# Side-chain replacements in a minibinder against a MerR family protein

The target is a MerR HTH family regulatory protein from Rhodospirillaceae.

Target sequence: MTAKPSYPAIVVSAVTGIPRNTLNSWIHRGCIPGTSETVAGRARTFSFADIVSLACIAELVNCGVSIRVAAEIFSRQDLRSWIDVHQEYEEAGLPEEPFYVSIIKARDTEGRDYVDFALMYNAAELQAEVAARRLAVILDVSAIRRETAEKLRGA

Starting binder sequence: SKRRERLTEKLRKLFEKLRKEADAMGDKNLDPEKMKDTIDEIVGIIFEINMLFFDALVIAYEAGISPRLFVIVYQFFEAELARRNQ

Modelled complex:
């Protein structure tokens, strides 16, 4: 395996729009996925999947989803694996299908509110989710991945 | 090079087999445990010919492997890589 690029926090902040102090706060609270432990004399670094996940988290927080819920969703290995795979599809010139996450407020059997989510791997699945819900937050993860990759190439 | 060519062709056929197994389940109902033997063979060949995992992407795509299914294979590969690095 060739080593994948890694990025310092200043680049992450610039690409995602997350202020440095907010990013640091999320790190210290243990909310965000996959960052390297800081060692004396070494700066913390972020993978491409980390940056895309953080960008998605930022969008959800801006829509009123708590940081803990958003980070729980985007700490999942299957979402991170999907991000890496779809980046490879684009780099190989293969057609990719859009990937979405829906976020909804639901109730458990005891009447308590919780946040639920669904993964949608194509437009037909998105259409079915939209038809099934009166209200949802829909995040276009593929668009965020592409925007992130473009911003990183410009940096 | 003859061995690499034979293994690459076997890899292509295993992806075709995996696609057929997945088609029988439906893409939303994939059960990795039912496909485990085929996935393990695929991963074993990728290690045996020492290719980068994503060098297999075009082969898998041409065999009709969906992105959802390819992510499952990738997860198996990452688990096996971790085991080998112990």
């Amino acid at each position: 395996m060739t080593a994948k690029p890694s990025y310092p926090a200043i680049v992450v902040s610039a690409v995602t729009g997350i202020p440095r102090n907010t990013l640091n706060s999320w790190i210290h609270r243990g909310c965000i996925p996959g960052t390297s432990e800081t060692v004396a004399g070494r700066a913390r670094t972020f993978s491409f999947a980390d940056i895309v996940s953080l960008a998605c988290i930022a969008e959800l927080v801006n829509c009123g989803v708590s940081i803990r819920v958003a980070a729980e969703i985007f700490s999942r290995q299957d979402l991170r694996s999907w991000i890496d795979v779809h980046q490879e599809y684009e780099e190989a010139g293969l057609p990719e299908e859009p990937f979405y996450v829906s976020i909804i407020k639901a109730r458990d059997t005891e009447g308590r509110d919780y946040v639920d989510f669904a993964l949608m791997y194509n437009a037909a699945e998105l259409q079915a989710e939209v038809a099934a819900r009166r209200l949802a937050v829909i995040l276009d993860v593929s668009a965020i991945r592409r925007e992130t990759a473009e911003k990183l190439r410009g940096a | 090079s003859k061995r690499r060519e034979r293994l690459t062709e076997k890899l292509r056929k295993l992806f075709e087999k995996l696609r057929k197994e997945a088609d029988a389940m439906g893409d939303k109902n994939l059960d990795p445990e039912k496909m485990k033997d085929t996935i393990d063979e695929i991963v074993g060949i990728i290690f045996e010919i020492n290719m980068l995992f994503f060098d297999a992407l075009v082969i898998a795509y041409e065999a009709g492997i969906s992105p959802r299914l390819f992510v499952i294979v990738y997860q198996f590969f990452e688990a096996e890589l971790a085991r080998r690095n112990q």

All structures and outcomes here are computed predictions, and no binding has been measured.

## 1. V71W

Binder V71, in helix 4, rests against target W82 and V85. Should the binder carry V71W, its predicted affinity will fall sharply. The variant has no reliable placement on the target, probably because the indole is too large for the space valine fills. The starting sequence remains the working design.

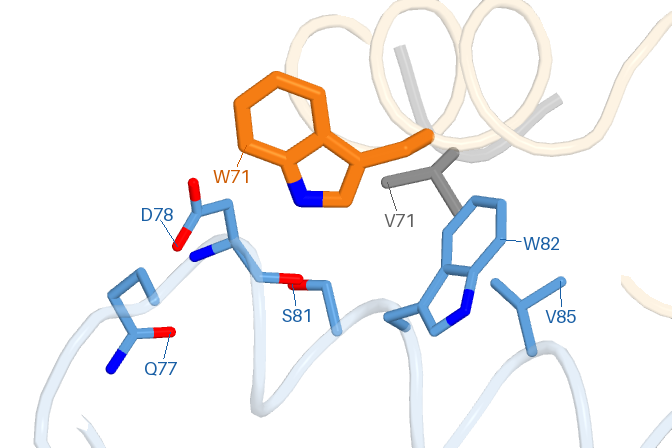
V71W near target S81, W82 and V85, with the old side chain gray, the new one orange and target residues blue. In every panel, a dashed line is a polar contact in that particular model; a bond that most other predictions lack is treated as absent in the text.

## 2. F77R

Binder F77, in helix 4, lies against target M1. F77R, when placed in the working design, shifts predicted binding very unfavorably and is discarded. No dependable complex emerges. A charged side chain is presumably a poor substitute for a nonpolar ring beside methionine.

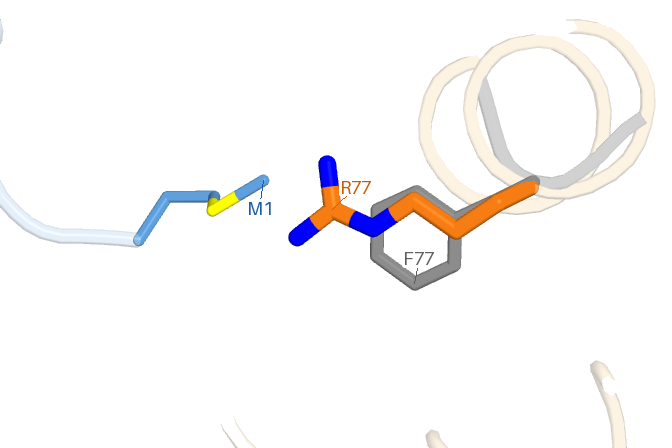
F77R near target M1, with the variant overlaid on the earlier design's pose.

## 3. R68Q

Binder R68, in helix 4, leans on target Y121 and forms a salt bridge with E125. Once R68Q is introduced, the modelled interaction weakens, so arginine stays. The binder's placement becomes uncertain. Glutamine is uncharged and offers Y121 less surface, and this round cannot separate those effects.

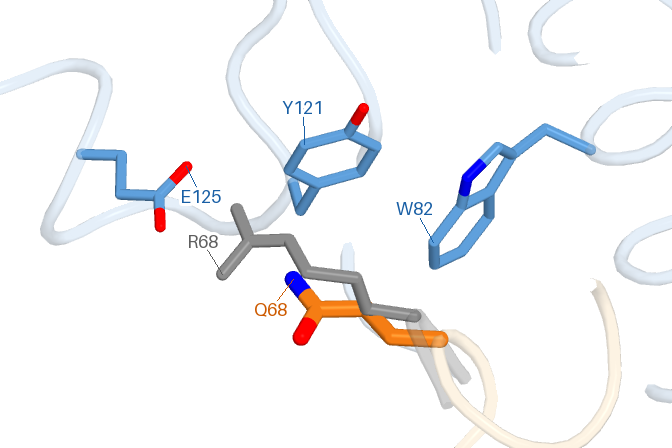
R68Q near target W82, Y121 and E125.

## 4. F70L

Binder F70, in helix 4, contacts target V85. The predicted consequence of F70L for complex formation is a loss, and it is not kept. No trustworthy arrangement is found. Leucine is still hydrophobic, so its branched shape may be at fault, but the contacts do not settle this.

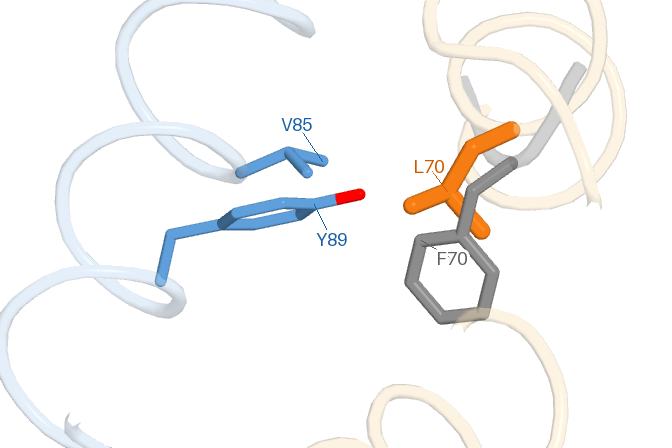
F70L near target V85 and Y89.

## 5. F53Y and F54Y

In binder helix 3, F53 grazes target M1, while F54 sits against target V85 and E88. Against the target, F53Y with F54Y makes for a worse predicted binder, and neither is retained. The binding mode is unresolved. Each ring gains a hydroxyl, but the pair alone cannot show which matters.

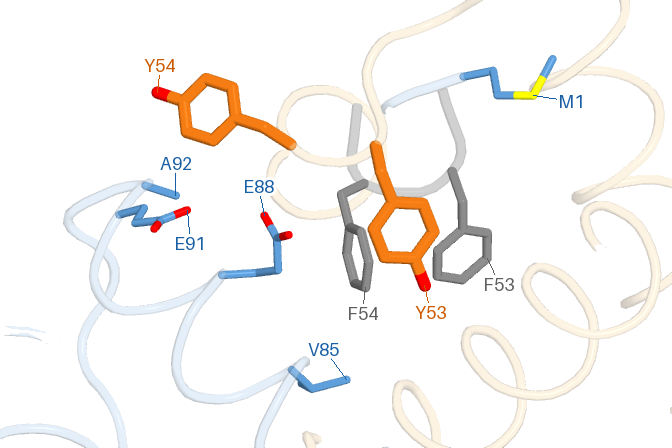
F53Y and F54Y near target M1, V85, E88, E91 and A92.

## 6. F54Y

This round changes only binder F54, the neighbor of target V85 and E88. After F54Y, the predicted affinity is lower, and the working design stands. The placement is again unreliable, so F54Y is enough to cause a loss without F53Y. The rigid ring may hold its new hydroxyl where it lacks room or a partner.

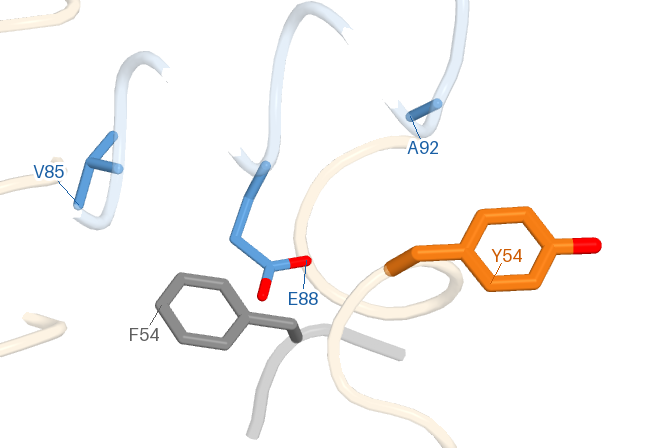
F54Y near target V85, E88 and A92.

## 7. Y74I

Binder Y74, in helix 4, lies across target S81 and D84. Should the binder carry Y74I, its expected affinity will drop steeply, so tyrosine stays. No well-defined complex results. Isoleucine is shorter and has no hydroxyl, which probably suits this polar patch poorly.

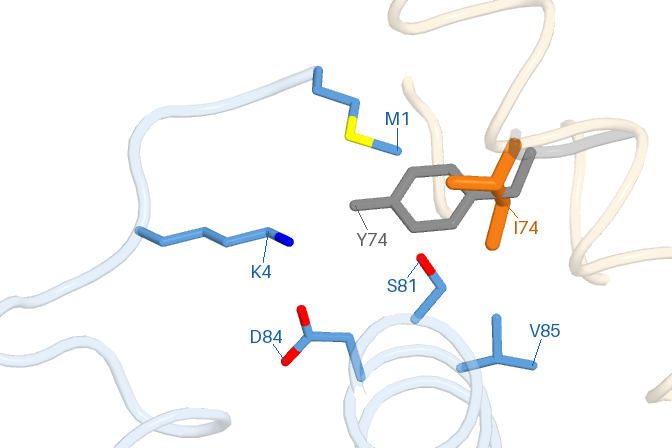
Y74I near target K4, S81, D84 and V85.

## 8. R68F

Binder R68 touches target Y121 and pairs with E125. R68F, when placed in the working design, shifts predicted binding very favorably and is carried forward.

F68 keeps the contact with Y121 and gives up the salt bridge. Since glutamine also removes the charge yet fares worse, the benefit probably comes from setting a broad, nonpolar ring against the target's aromatic surface.

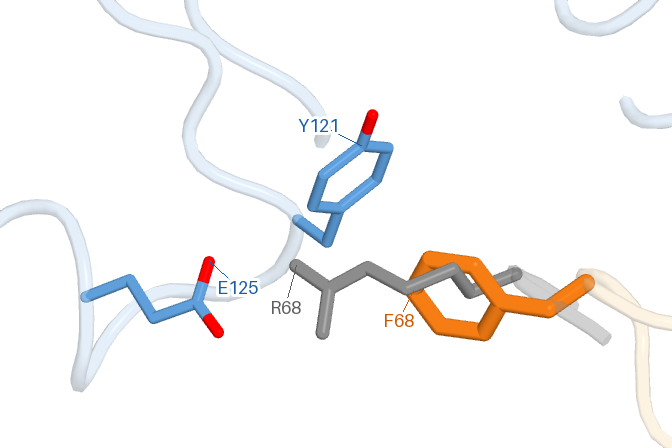
R68F near target Y121 and E125.

## 9. L57M and Y74L

Binder L57, in helix 3, nestles against target E88, Y89 and L94. In the current working design, Y74 hydrogen-bonds to target K4 and D84 and lies against S81, D84 and V85. Once L57M and Y74L are introduced, the modelled interaction weakens greatly, and both are dropped.

The binder has no convincing placement. Leucine cannot make tyrosine's side-chain hydrogen bonds, a plausible cause, although the share of L57M is unknown.

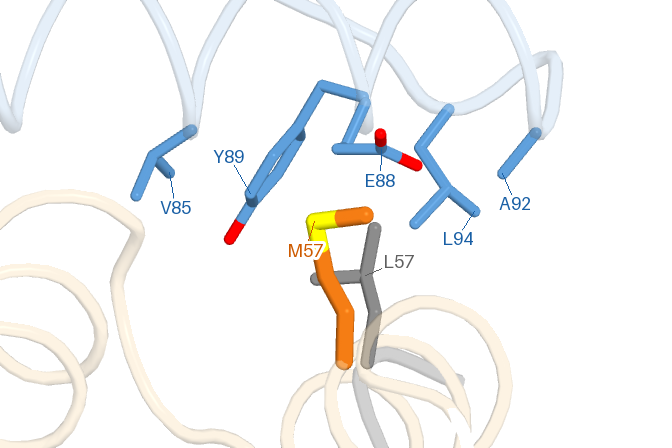
L57M near target E88, Y89 and L94, with the variant overlaid on the earlier design's pose.

## 10. F70M and Y74L

Binder F70 touches target V85, and binder Y74 bridges target K4 and D84. For complex formation, F70M with Y74L brings a large predicted loss, leaving the working design unchanged. The arrangement is once more uncertain. Every variant lacking Y74 has fared very poorly, which points to that position and leaves F70M unjudged.

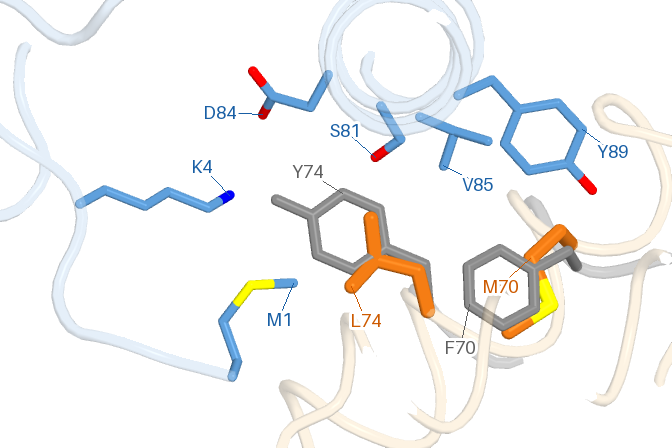
F70M and Y74L near target K4, S81, D84, V85 and Y89.

## 11. F54K

Binder F54 now lies against target D84, V85 and E88. Against the target, F54K makes for a better predicted binder, and it joins the working design.

K54 only brushes target E88 and A92. Elsewhere, binder N50 gains a hydrogen bond to the backbone of target M1, binder Q75 a hydrogen bond to target S81, and binder E78 a salt bridge with target K4. Binder L52 loses contact with target T2. Unlike either aromatic residue, lysine is flexible and positive, so it may suit the acidic surroundings and let the binder settle differently.

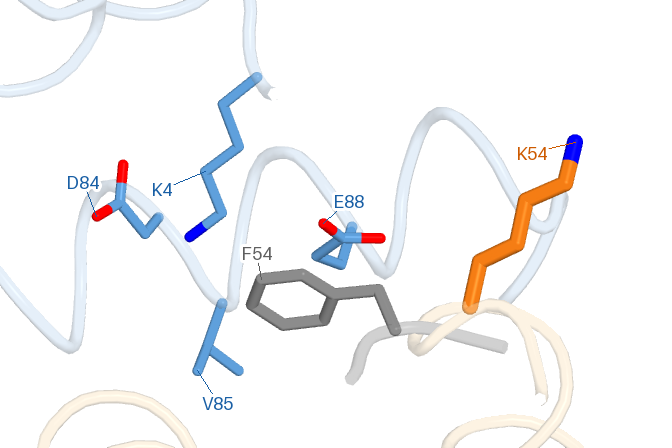
F54K near target D84, V85 and E88.

## 12. I65K and Q75S

Binder I65, in a loop, skims target Y89, while binder Q75, in helix 4, both touches and hydrogen-bonds to target S81. After I65K and Q75S, the predicted affinity is much lower, and neither is kept.

K65 forms a salt bridge with target E97. S75 keeps the hydrogen bond to S81 but not the packing, and binder P67 loses contact with target Y89. The lost packing may outweigh the new charge pair, though neither replacement can be singled out.

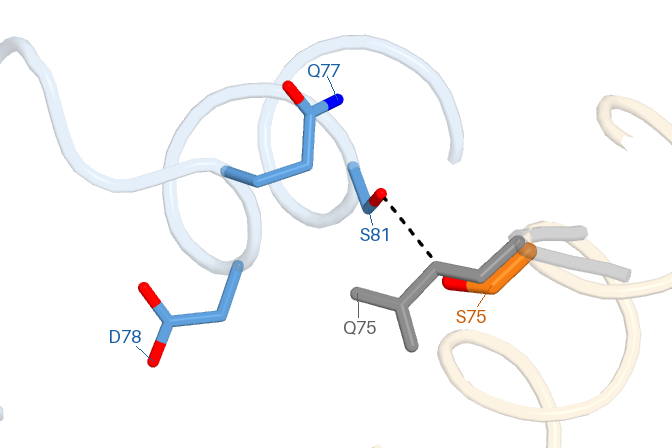
Q75S near target Q77, D78 and S81.

## 13. P67V

Binder P67, near the start of helix 4, sits against target W82 and Y89. Should the binder carry P67V, its predicted affinity will fall markedly, so proline stays.

V67 touches the same residues, but binder Q75 loses its hydrogen bond to target S81. The local contacts do not explain so large a loss. Proline's constrained backbone may help position the helix.

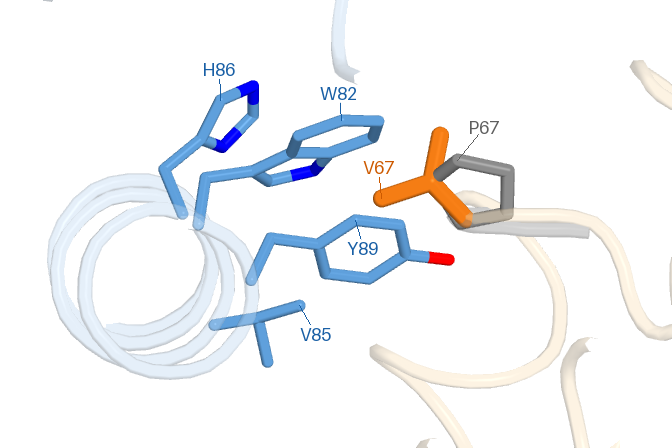
P67V near target W82, V85 and Y89.

## 14. E78M

Binder E78, in helix 4, forms a salt bridge with target K4. E78M, when placed in the working design, leaves predicted binding about where it was and is not adopted. M78 makes no persistent target contact. The salt bridge apparently contributes little, as is common for charge pairs exposed to water.

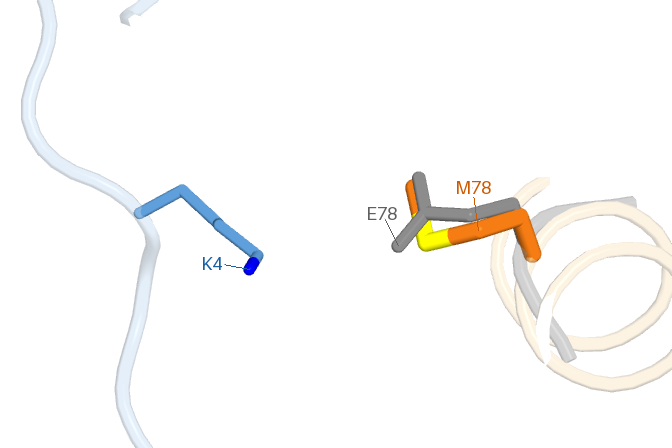
E78M near target K4.

## 15. Y61V and F70A

Binder Y61, in helix 3, rests on target L94 and P95, and binder F70 on target V85. Once Y61V and F70A are introduced, the modelled interaction strengthens, and both enter the working design.

V61 contacts target Y89 and L94, while A70 lightly touches V85 and Y89. Binder K54 gains a backbone hydrogen bond with target E88 and packs against E91. Removing both rings may let the helices seat more closely. Neither replacement is tested alone, and the loss with F70L shows that shrinking position 70 is not always helpful.

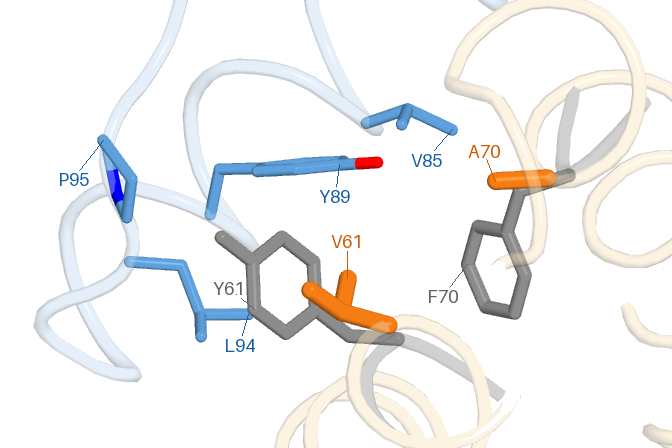
Y61V and F70A near target V85, Y89, L94 and P95.

## 16. P67A

Binder P67 still lies against target W82 and Y89. The predicted effect of P67A on complex formation is a large loss, and it is discarded. No reliable complex is obtained. With valine and alanine both faring poorly, proline's ring shape or backbone constraint probably matters more than nonpolar character alone.

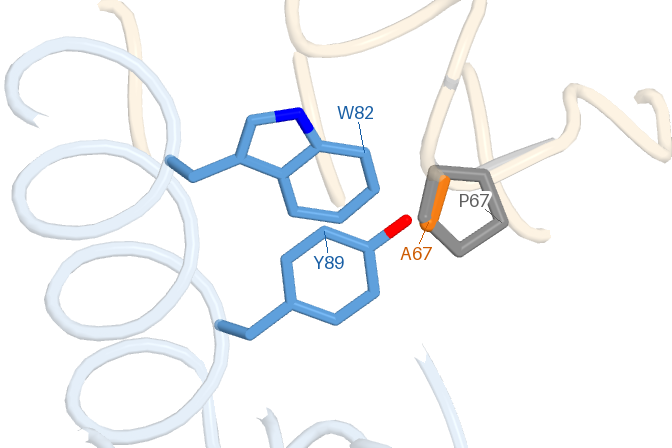
P67A near target W82 and Y89, with the variant overlaid on the earlier design's pose.

## The final design

The best design is that of round 15, carrying F54K, Y61V, R68F and F70A. It is predicted to bind far better than the starting sequence, and its interface is modelled with confidence.

Final binder sequence: SKRRERLTEKLRKLFEKLRKEADAMGDKNLDPEKMKDTIDEIVGIIFEINMLFKDALVIAVEAGISPFLAVIVYQFFEAELARRNQ

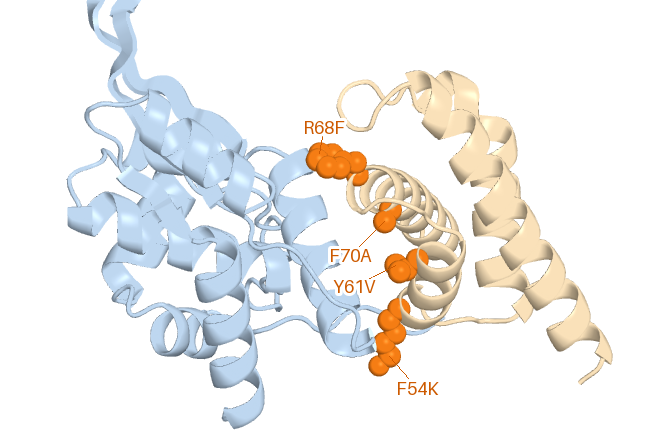
The final complex, with the target pale blue, the binder pale orange and side chains that differ from the start as orange spheres.

## What the target wants from a binder

The predictions favor closely fitted nonpolar side chains around target W82, V85, Y89 and Y121. On the binder, these are proline at 67, an aromatic ring at 68 and compact valine at 71. Binder L57, V58 and V61 extend this surface to target L94. Small residues at 61 and 70 are favored as a pair, and lysine is preferred to an aromatic residue at 54, beside target E88 and E91.

Toward the target's N-terminus, the predictions favor tyrosine at binder position 74, hydrogen-bonding to target K4 and D84, and phenylalanine at 77, against target M1. Binder Q75 adds a hydrogen bond to target S81, although its individual worth is untested.

They disfavor tryptophan at 71, arginine at 77, glutamine at 68, leucine at 70, tyrosine at 54, aliphatic residues at 74 and replacement of P67. Salt bridges are an unreliable guide: predicted binding improves when phenylalanine displaces the one at 68, hardly changes without the one at 78, and falls in the variant that gains one at 65.